Student: A target tryptophan sits at the heart of this site, touched by a loop and the middle helix of a 66-residue minibinder. The target is a DUF962 domain-containing protein from Cyanophyceae.

Target sequence: MININSNPKQRVRNRINNQIIDHPFTDYWDIFILKHQHPINITLHILGIFFFYGLLFYTWKLQNFWLLLSLPLTQLLGLTGHFLFERSHIDLQDAVFSWRASYCLGKMLFRILTGKYQDDIRQRQEILNNYLSNNYANIQ

Starting binder: MSLSREEQSELLSDWAHDDFHPDDPALALFNFFFGGFGALAGFLYYALNGDEADEEEEERVRRRQQ

The predicted pose of the binder on its target:
């Protein structure tokens, strides 16, 4: 059987997967940064955090614990940012169902407030670009 | 070699799934409702250990740039 693969994206993915043994990112935080670069996506995630705590406050103030059922709605803001503005696939296991991702979201907020997050993005994107150039330029 | 944003996202997700186990179902469900508490913990980590965290990141970046 002749296997004619006309999907260039699949061929690149197969080559990367076959040759990736020591990728450059050993800390999930690095991967998280690379998935949260678009300013609107970042803003929507931060608004989600504030809406979360706002809902907790109003649940207490109004003594209406049914409001806790609406807490997951605060995560829709981040999912929307990924779909519309970051233009990435939504990976629920690495988002709404991941404590690790929620932890990194708090780290991101601190790095934004101290003015360091844009440098964090640039440094990791340079590392990724250099890795891809060094490991796949010689193959193609 | 330049990857599209979709291709980069898929590669990053593959690396994350290879290196990091998914949370137990109970923790995943808890995070679905109460992930904002995780964000508080991550924020406090940097607020309480910022100098050490910055030094670790600078060392990692220096090693990767050599």
């Amino acid at each position: 059987m002749i296997n004619i693969n006309s999907n260039p994206k699949q061929r690149v993915r197969n080559r990367i997967n076959n040759q990736i043994i020591d990728h450059p990112f050993t800390d999930y935080w690095d991967i998280f940064i690379l998935k949260h670069q678009h300013p609107i996506n970042i803003t929507l995630h931060i608004l989600g955090i504030f809406f979360f705590y706002g809902l907790l406050f109003y649940t207490w103030k109004l003594q209406n614990f049914w409001l806790l059922l609406s807490l997951p709605l605060t995560q829709l803001l981040g999912l929307t940012g990924h779909f519309l503005f970051e233009r990435s696939h939504i990976d629920l296991q690495d988002a709404v169902f991941s404590w690790r991702a929620s932890y990194c979201l708090g780290k991101m907020l601190f790095r934004i407030l101290t003015g360091k997050y844009q440098d964090d993005i640039r440094q990791r994107q340079e590392i990724l670009n250099n890795y891809l150039s060094n490991n796949y330029a010689n193959i193609q | 070699m330049s990857l599209s944003r979709e291709e980069q996202s898929e590669l990053l997700s593959d690396w994350a799934h290879d290196d990091f186990h998914p949370d137990d179902p109970a923790l995943a469900l808890f995070n679905f409702f109460f992930g904002g508490f995780g964000a508080l913990a991550g924020f406090l980590y940097y607020a309480l250990n910022g100098d050490e965290a910055d030094e670790e990141e600078e060392e990692r970046v220096r090693r990767r740039q050599q």

Tutor: That is the target's W99. The binder's second helix covers the largely hydrophobic surface beside it, while its first and third helices meet a mix of charged and nonpolar residues. All structures and binding outcomes here are computed, not measured.

Student: What happens to binding when the binder carries Q8R+D23P?

Tutor: It is predicted to deteriorate, so the start remains the running best. In the first helix, R8 trades target Q125 and L128 for a hydrogen bond to N129. In the loop, proline cannot replace aspartate's hydrogen bond to the target's W99 backbone. Either change could be responsible.

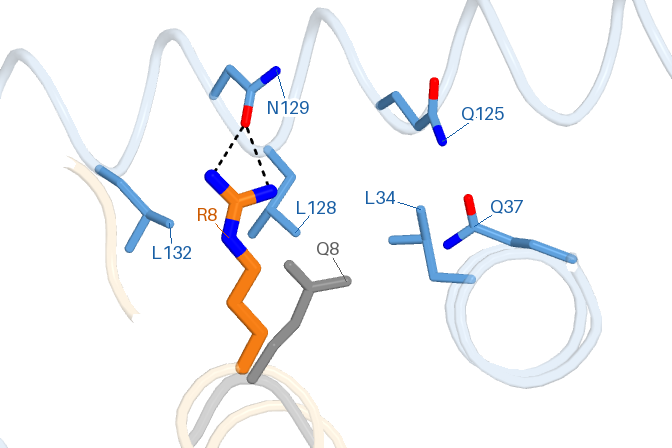
Q8R near target Q125, L128 and N129, with the old side chain gray, the new one orange and target residues blue. Each close-up shows one of several predicted models, with close polar atoms joined by dashes; only those that persist from model to model count as bonds in the text.

Student: Is E6S+F43L predicted to be the better binder?

Tutor: No, comparable. S6 exchanges a salt bridge with target K9 for a backbone hydrogen bond with R87. In the second helix, L43 still rests against target G106, L109 and F110 but misses L113, so leucine may cover enough of this patch.

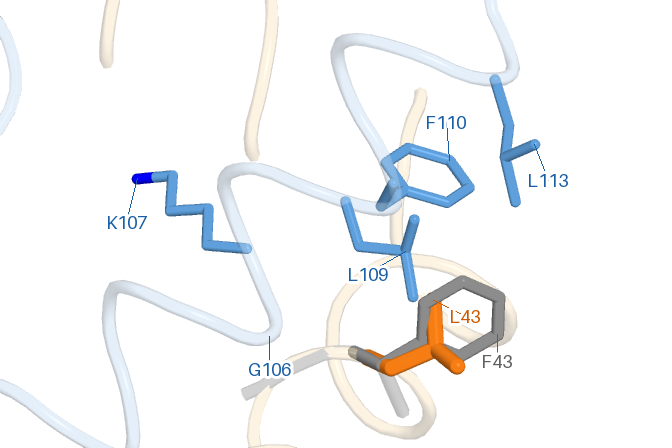
F43L beside target G106, L109, F110 and L113.

Student: Would A28S+E57D be a gain or a loss?

Tutor: Neither, by prediction. S28 stays against target F97 and adds a hydrogen bond to its backbone. In the third helix, the shorter D57 loses the hydrogen bond to target W29 and the salt bridge with R124. The effects may cancel, or both be small.

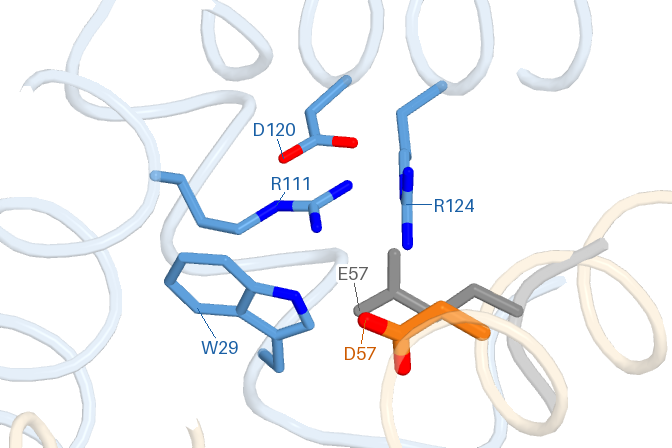
E57D with target W29, D120 and R124.

Student: Tell me whether M1P+F33W raises, lowers or preserves binding.

Tutor: It preserves predicted binding. At the binder's tip, proline touches target Y136 as methionine does. W33 keeps target L69 and P72, adding L71 and a hydrogen bond to the L68 backbone, without evident benefit.

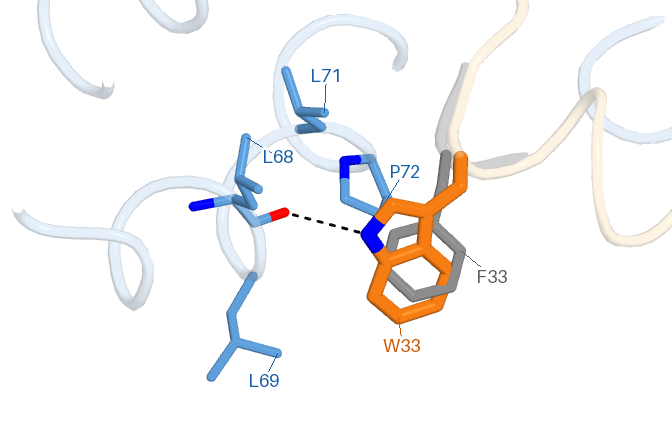
F33W among target L68, L69, L71 and P72.

Student: How does binding respond to R5D+F30L?

Tutor: It is expected to stay level. D5 gives up the salt bridge with target E86, and L30 loses the contact with target W99, which suggests that neither interaction is essential.

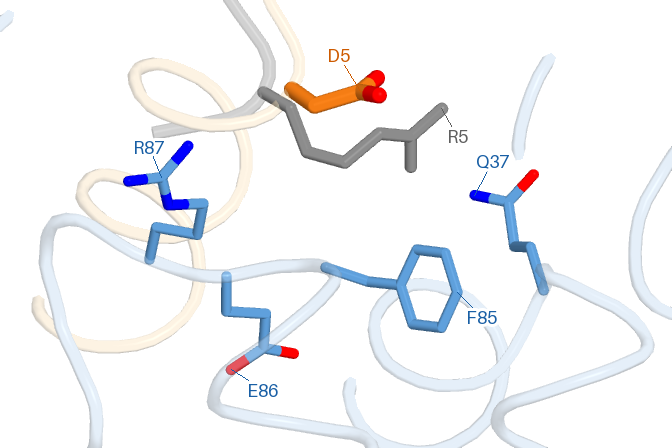
R5D near target F85, E86 and R87.

Student: Does D14H+R64I make a better binder?

Tutor: Yes, predicted better, and it becomes the running best. H14 leaves a salt bridge with target R13 to lie against I16. In the third helix, I64 loses a hydrogen bond to the target's P24 backbone but nestles against P24, F25 and I127. Nonpolar contact may suit both spots, though the credit cannot be divided.

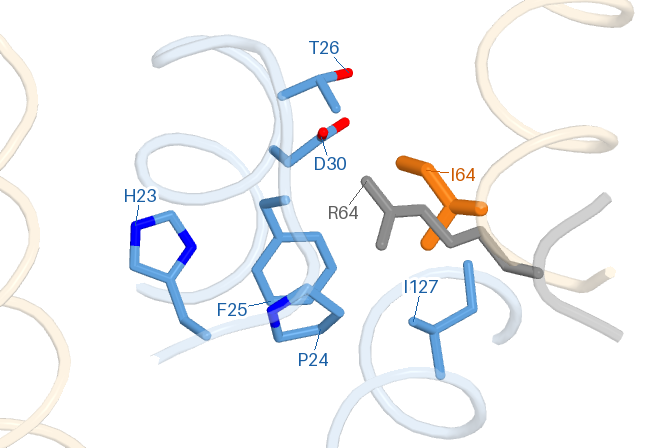
R64I beside target P24, F25 and I127.

Student: On that new background, is H17R+H21M a gain or a loss?

Tutor: Neither is predicted. R17 turns a hydrogen bond with target D91 into a salt bridge and lets go of Q93. In the loop, M21 touches target Q93 and D94, while the backbone hydrogen bond to R100 disappears.

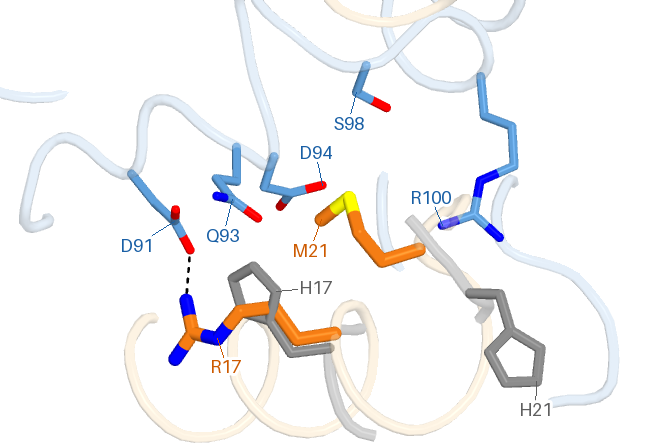
H17R+H21M with target D91, Q93, D94 and R100.

Student: Does E7D+A47E raise, lower or preserve binding?

Tutor: It is computed to preserve it. D7 keeps target V12 but loses the salt bridge with R15, and E47 only grazes target F110, where alanine sits snugly. Both lost contacts seem dispensable.

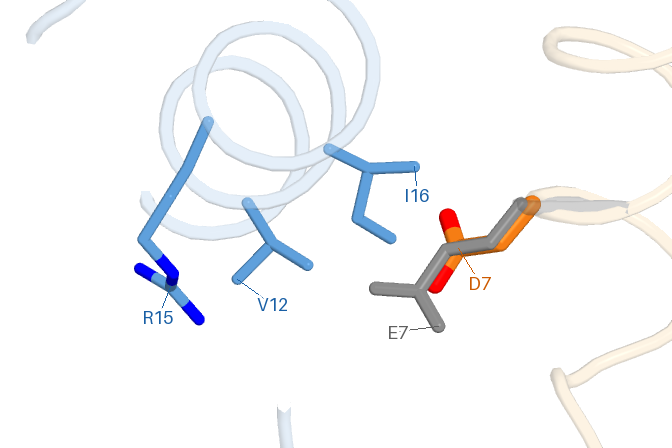
E7D near target V12, R15 and I16.

Student: What happens with G35Y+G42T?

Tutor: Predicted binding stays level. These second-helix glycines hardly meet the target. Y35 reaches target F52, Q75 and L105 and hydrogen-bonds to G48 and T74, while T42 meets target Y103, G106 and K107. Losses elsewhere, including binder N31's backbone bond to target Q75, may offset these additions.

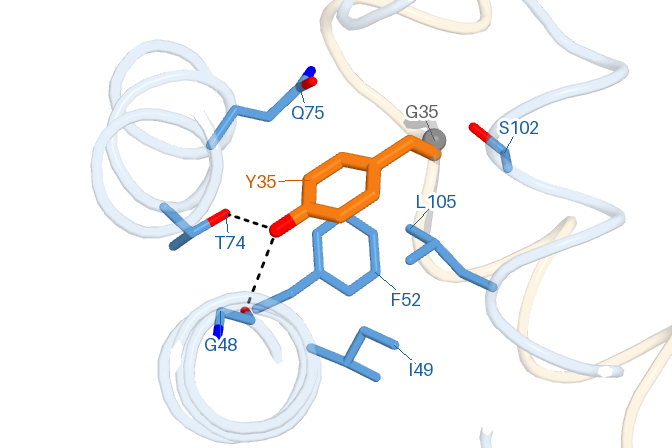
G35Y among target G48, F52, T74, Q75 and L105.

Student: Is the R5G+W15E design expected to bind better?

Tutor: No, predicted worse. G5 drops contacts with target F85, E86 and R87. The binder's W15 lies against target I20, D22, H23 and L128, whereas glutamate merely brushes H23. Since an earlier design tolerates losing R5, the missing ring is the likelier cause.

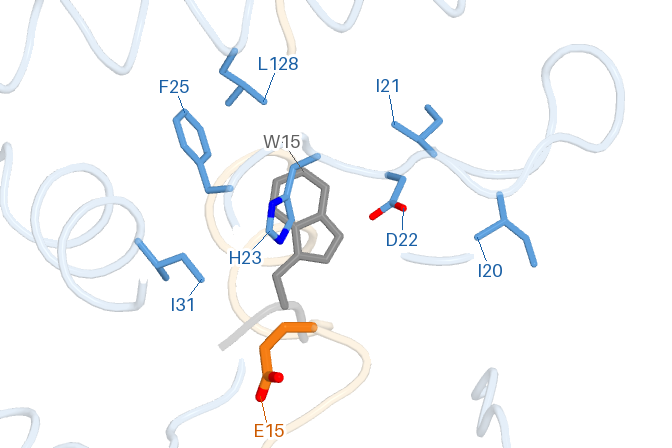
W15E with target I20, D22, H23 and L128.

Student: Would W15T+F32M be a gain or a loss?

Tutor: A predicted loss. The small T15 likewise gives up nearly all of tryptophan's contacts. M32 keeps target P72, V96 and F97 but loses its backbone hydrogen bond to Q75. Position 15 is again a suspect, though not isolated.

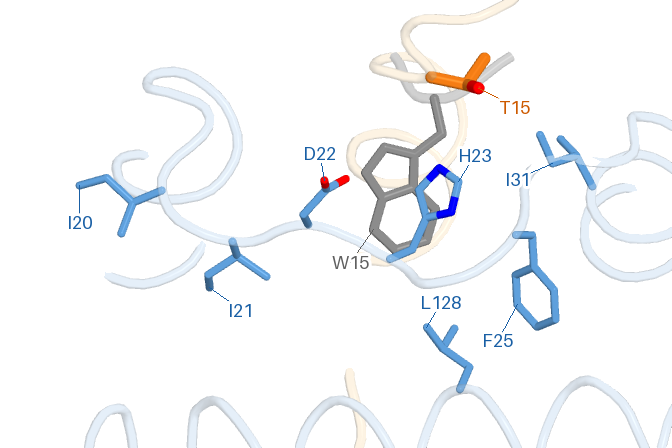
W15T with target I20, D22, H23 and L128.

Student: Say whether R5K+G38F raises, lowers or preserves binding.

Tutor: It preserves modelled binding. K5 retains only a faint touch on target E86, shedding F85 and R87. F38 leans on target W99 and S102, which glycine scarcely reaches, but binder F30 loses W99, so one ring may simply replace another.

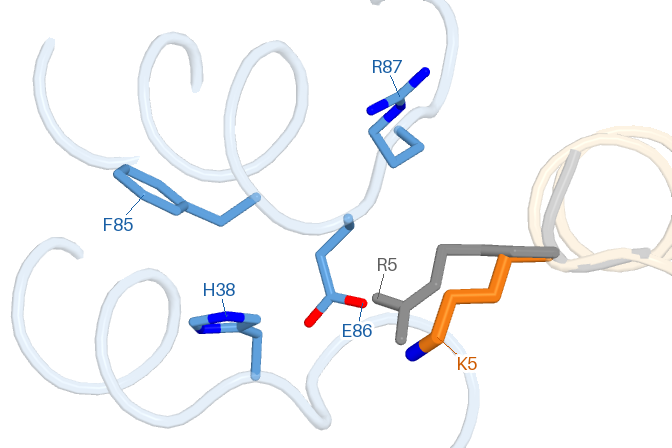
R5K near target F85, E86 and R87.

Student: What does M1P+H17R do to binding?

Tutor: It is predicted to hold steady. P1 keeps target L132 and trades I20, S133 and Y136 for I139. R17 again forms a salt bridge with target D91, apparently serving about as well as histidine's hydrogen bond.

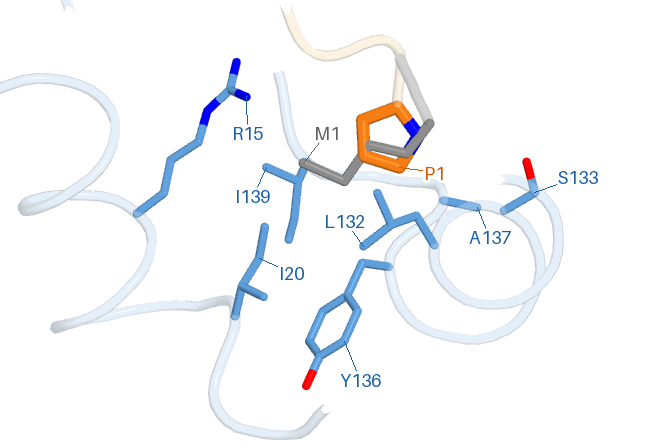
M1P near target I20, L132, Y136 and I139.

Student: Is H21L+F33W the better binder?

Tutor: Yes, predicted better, and it becomes the running best. L21 replaces a backbone hydrogen bond to target R100 with packing against D94 and R100, and nearby binder D23 gains a salt bridge with that arginine. W33 touches target L69 and P72, just as phenylalanine does. The contacts point toward the loop, but neither substitution appears alone.

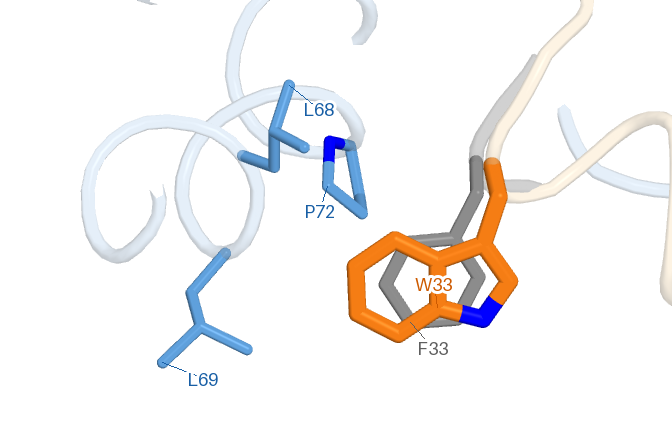
F33W beside target L68, L69 and P72.

Student: From there, is M1P+F37L a gain or a loss?

Tutor: Neither, as modelled. P1 keeps target L132 and Y136 but not I20. In the second helix, L37 holds target F52 while losing Y53 and L56, so the ring's full reach seems unnecessary.

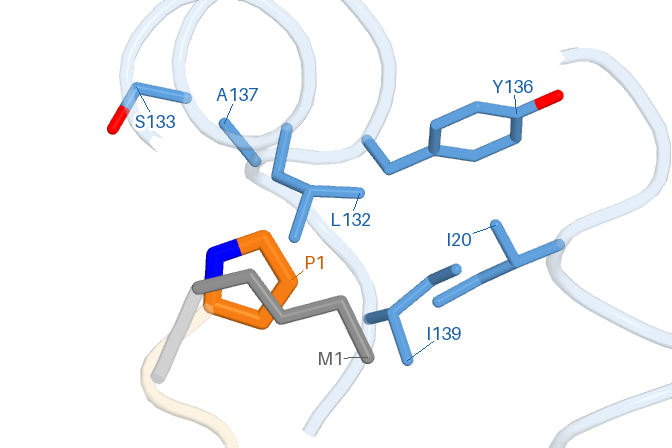
M1P with target I20, L132 and Y136.

Student: Does E10L+N31M raise, lower or preserve binding?

Tutor: It lowers predicted binding by a large margin. The binder's N31 hydrogen-bonds to the target's V96 and S98 backbone and to S102. Methionine lies against the same stretch but has no amide to make those bonds. L10 loses target K9 and a hydrogen bond to H89, resting on R13 and H89 instead. The broken asparagine network is the more plausible cause, though both may contribute.

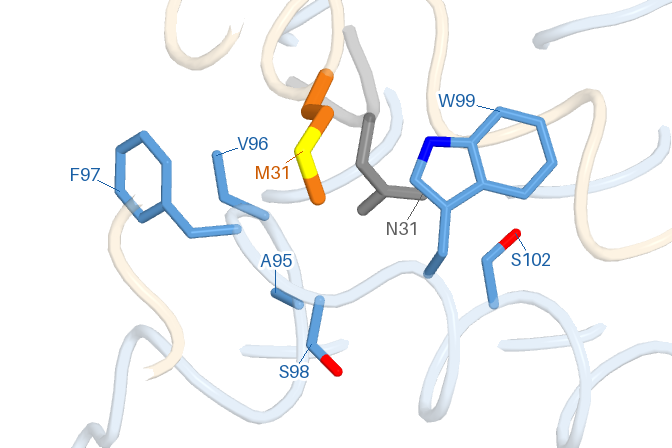
N31M among target V96, F97, S98, W99 and S102.

Student: What happens when the binder carries F20L+F32V?

Tutor: Binding is expected to deteriorate. At the first helix's end, L20 loses target T26 and R100, while picking up H23. V32 still touches target P72, V96 and F97, but its backbone bonds to Q75 and V96 vanish. Either ring may help position the backbone for hydrogen bonding.

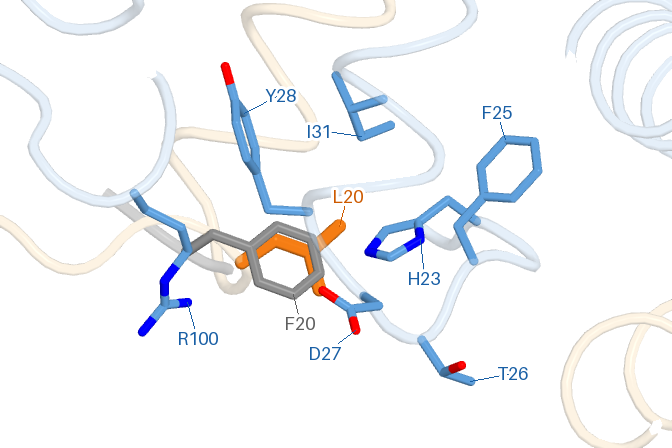
F20L with target H23, T26, D27, Y28, I31 and R100.

Student: Is L12I+W15L predicted to bind better?

Tutor: No, predicted worse. I12 keeps target L34 and K35 but swaps I31 for L128. L15 keeps target H23 and shifts from D22 and L128 to F25 and I31. Hydrophobicity alone may not replace tryptophan's broad ring, although L12I could share the blame.

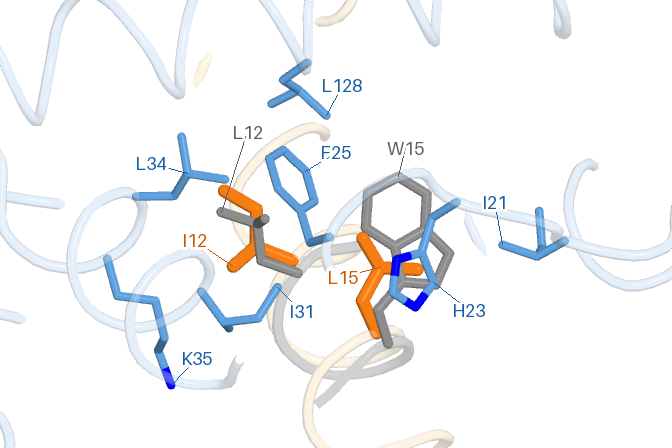
L12I+W15L among target H23, F25, I31, L34, K35 and L128.

Student: Which design is best overall?

Tutor: The one carrying D14H+H21L+F33W+R64I. It is predicted to bind far better than the start, with a confidently modelled interface.

Final binder: MSLSREEQSELLSHWAHDDFLPDDPALALFNFWFGGFGALAGFLYYALNGDEADEEEEERVRRIQQ

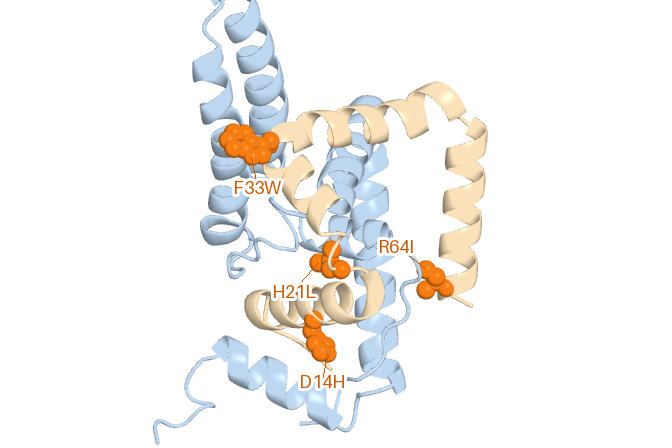
The whole final complex, with the target pale blue, the binder pale orange and the side chains that differ from the start as orange spheres.

Student: So what does this target want from a binder?

Tutor: The substitutions come in pairs, so individual roles are inferences. The predictions favor asparagine at binder position 31, bonding to the target backbone beside W99, and aromatic rings at 15, 20 and 32: tryptophan against target H23 and L128, and phenylalanines against target Y28 and R100 and against P72 and F97. They also favor the binder's H14 with I64, both on nonpolar target residues, and its L21 with W33, beside target R100 and L69 respectively.

Binder positions 1, 5 and 17 look tolerant, leucine is accepted at 30, 37 and 43, and enlarging the glycines at 35, 38 and 42 brings no predicted gain. The predictions weigh against shrinking the binder's W15, replacing its F20 and F32 with aliphatic side chains, and Q8R+D23P, and most strongly against trading the polar E10 and N31 for hydrophobic residues.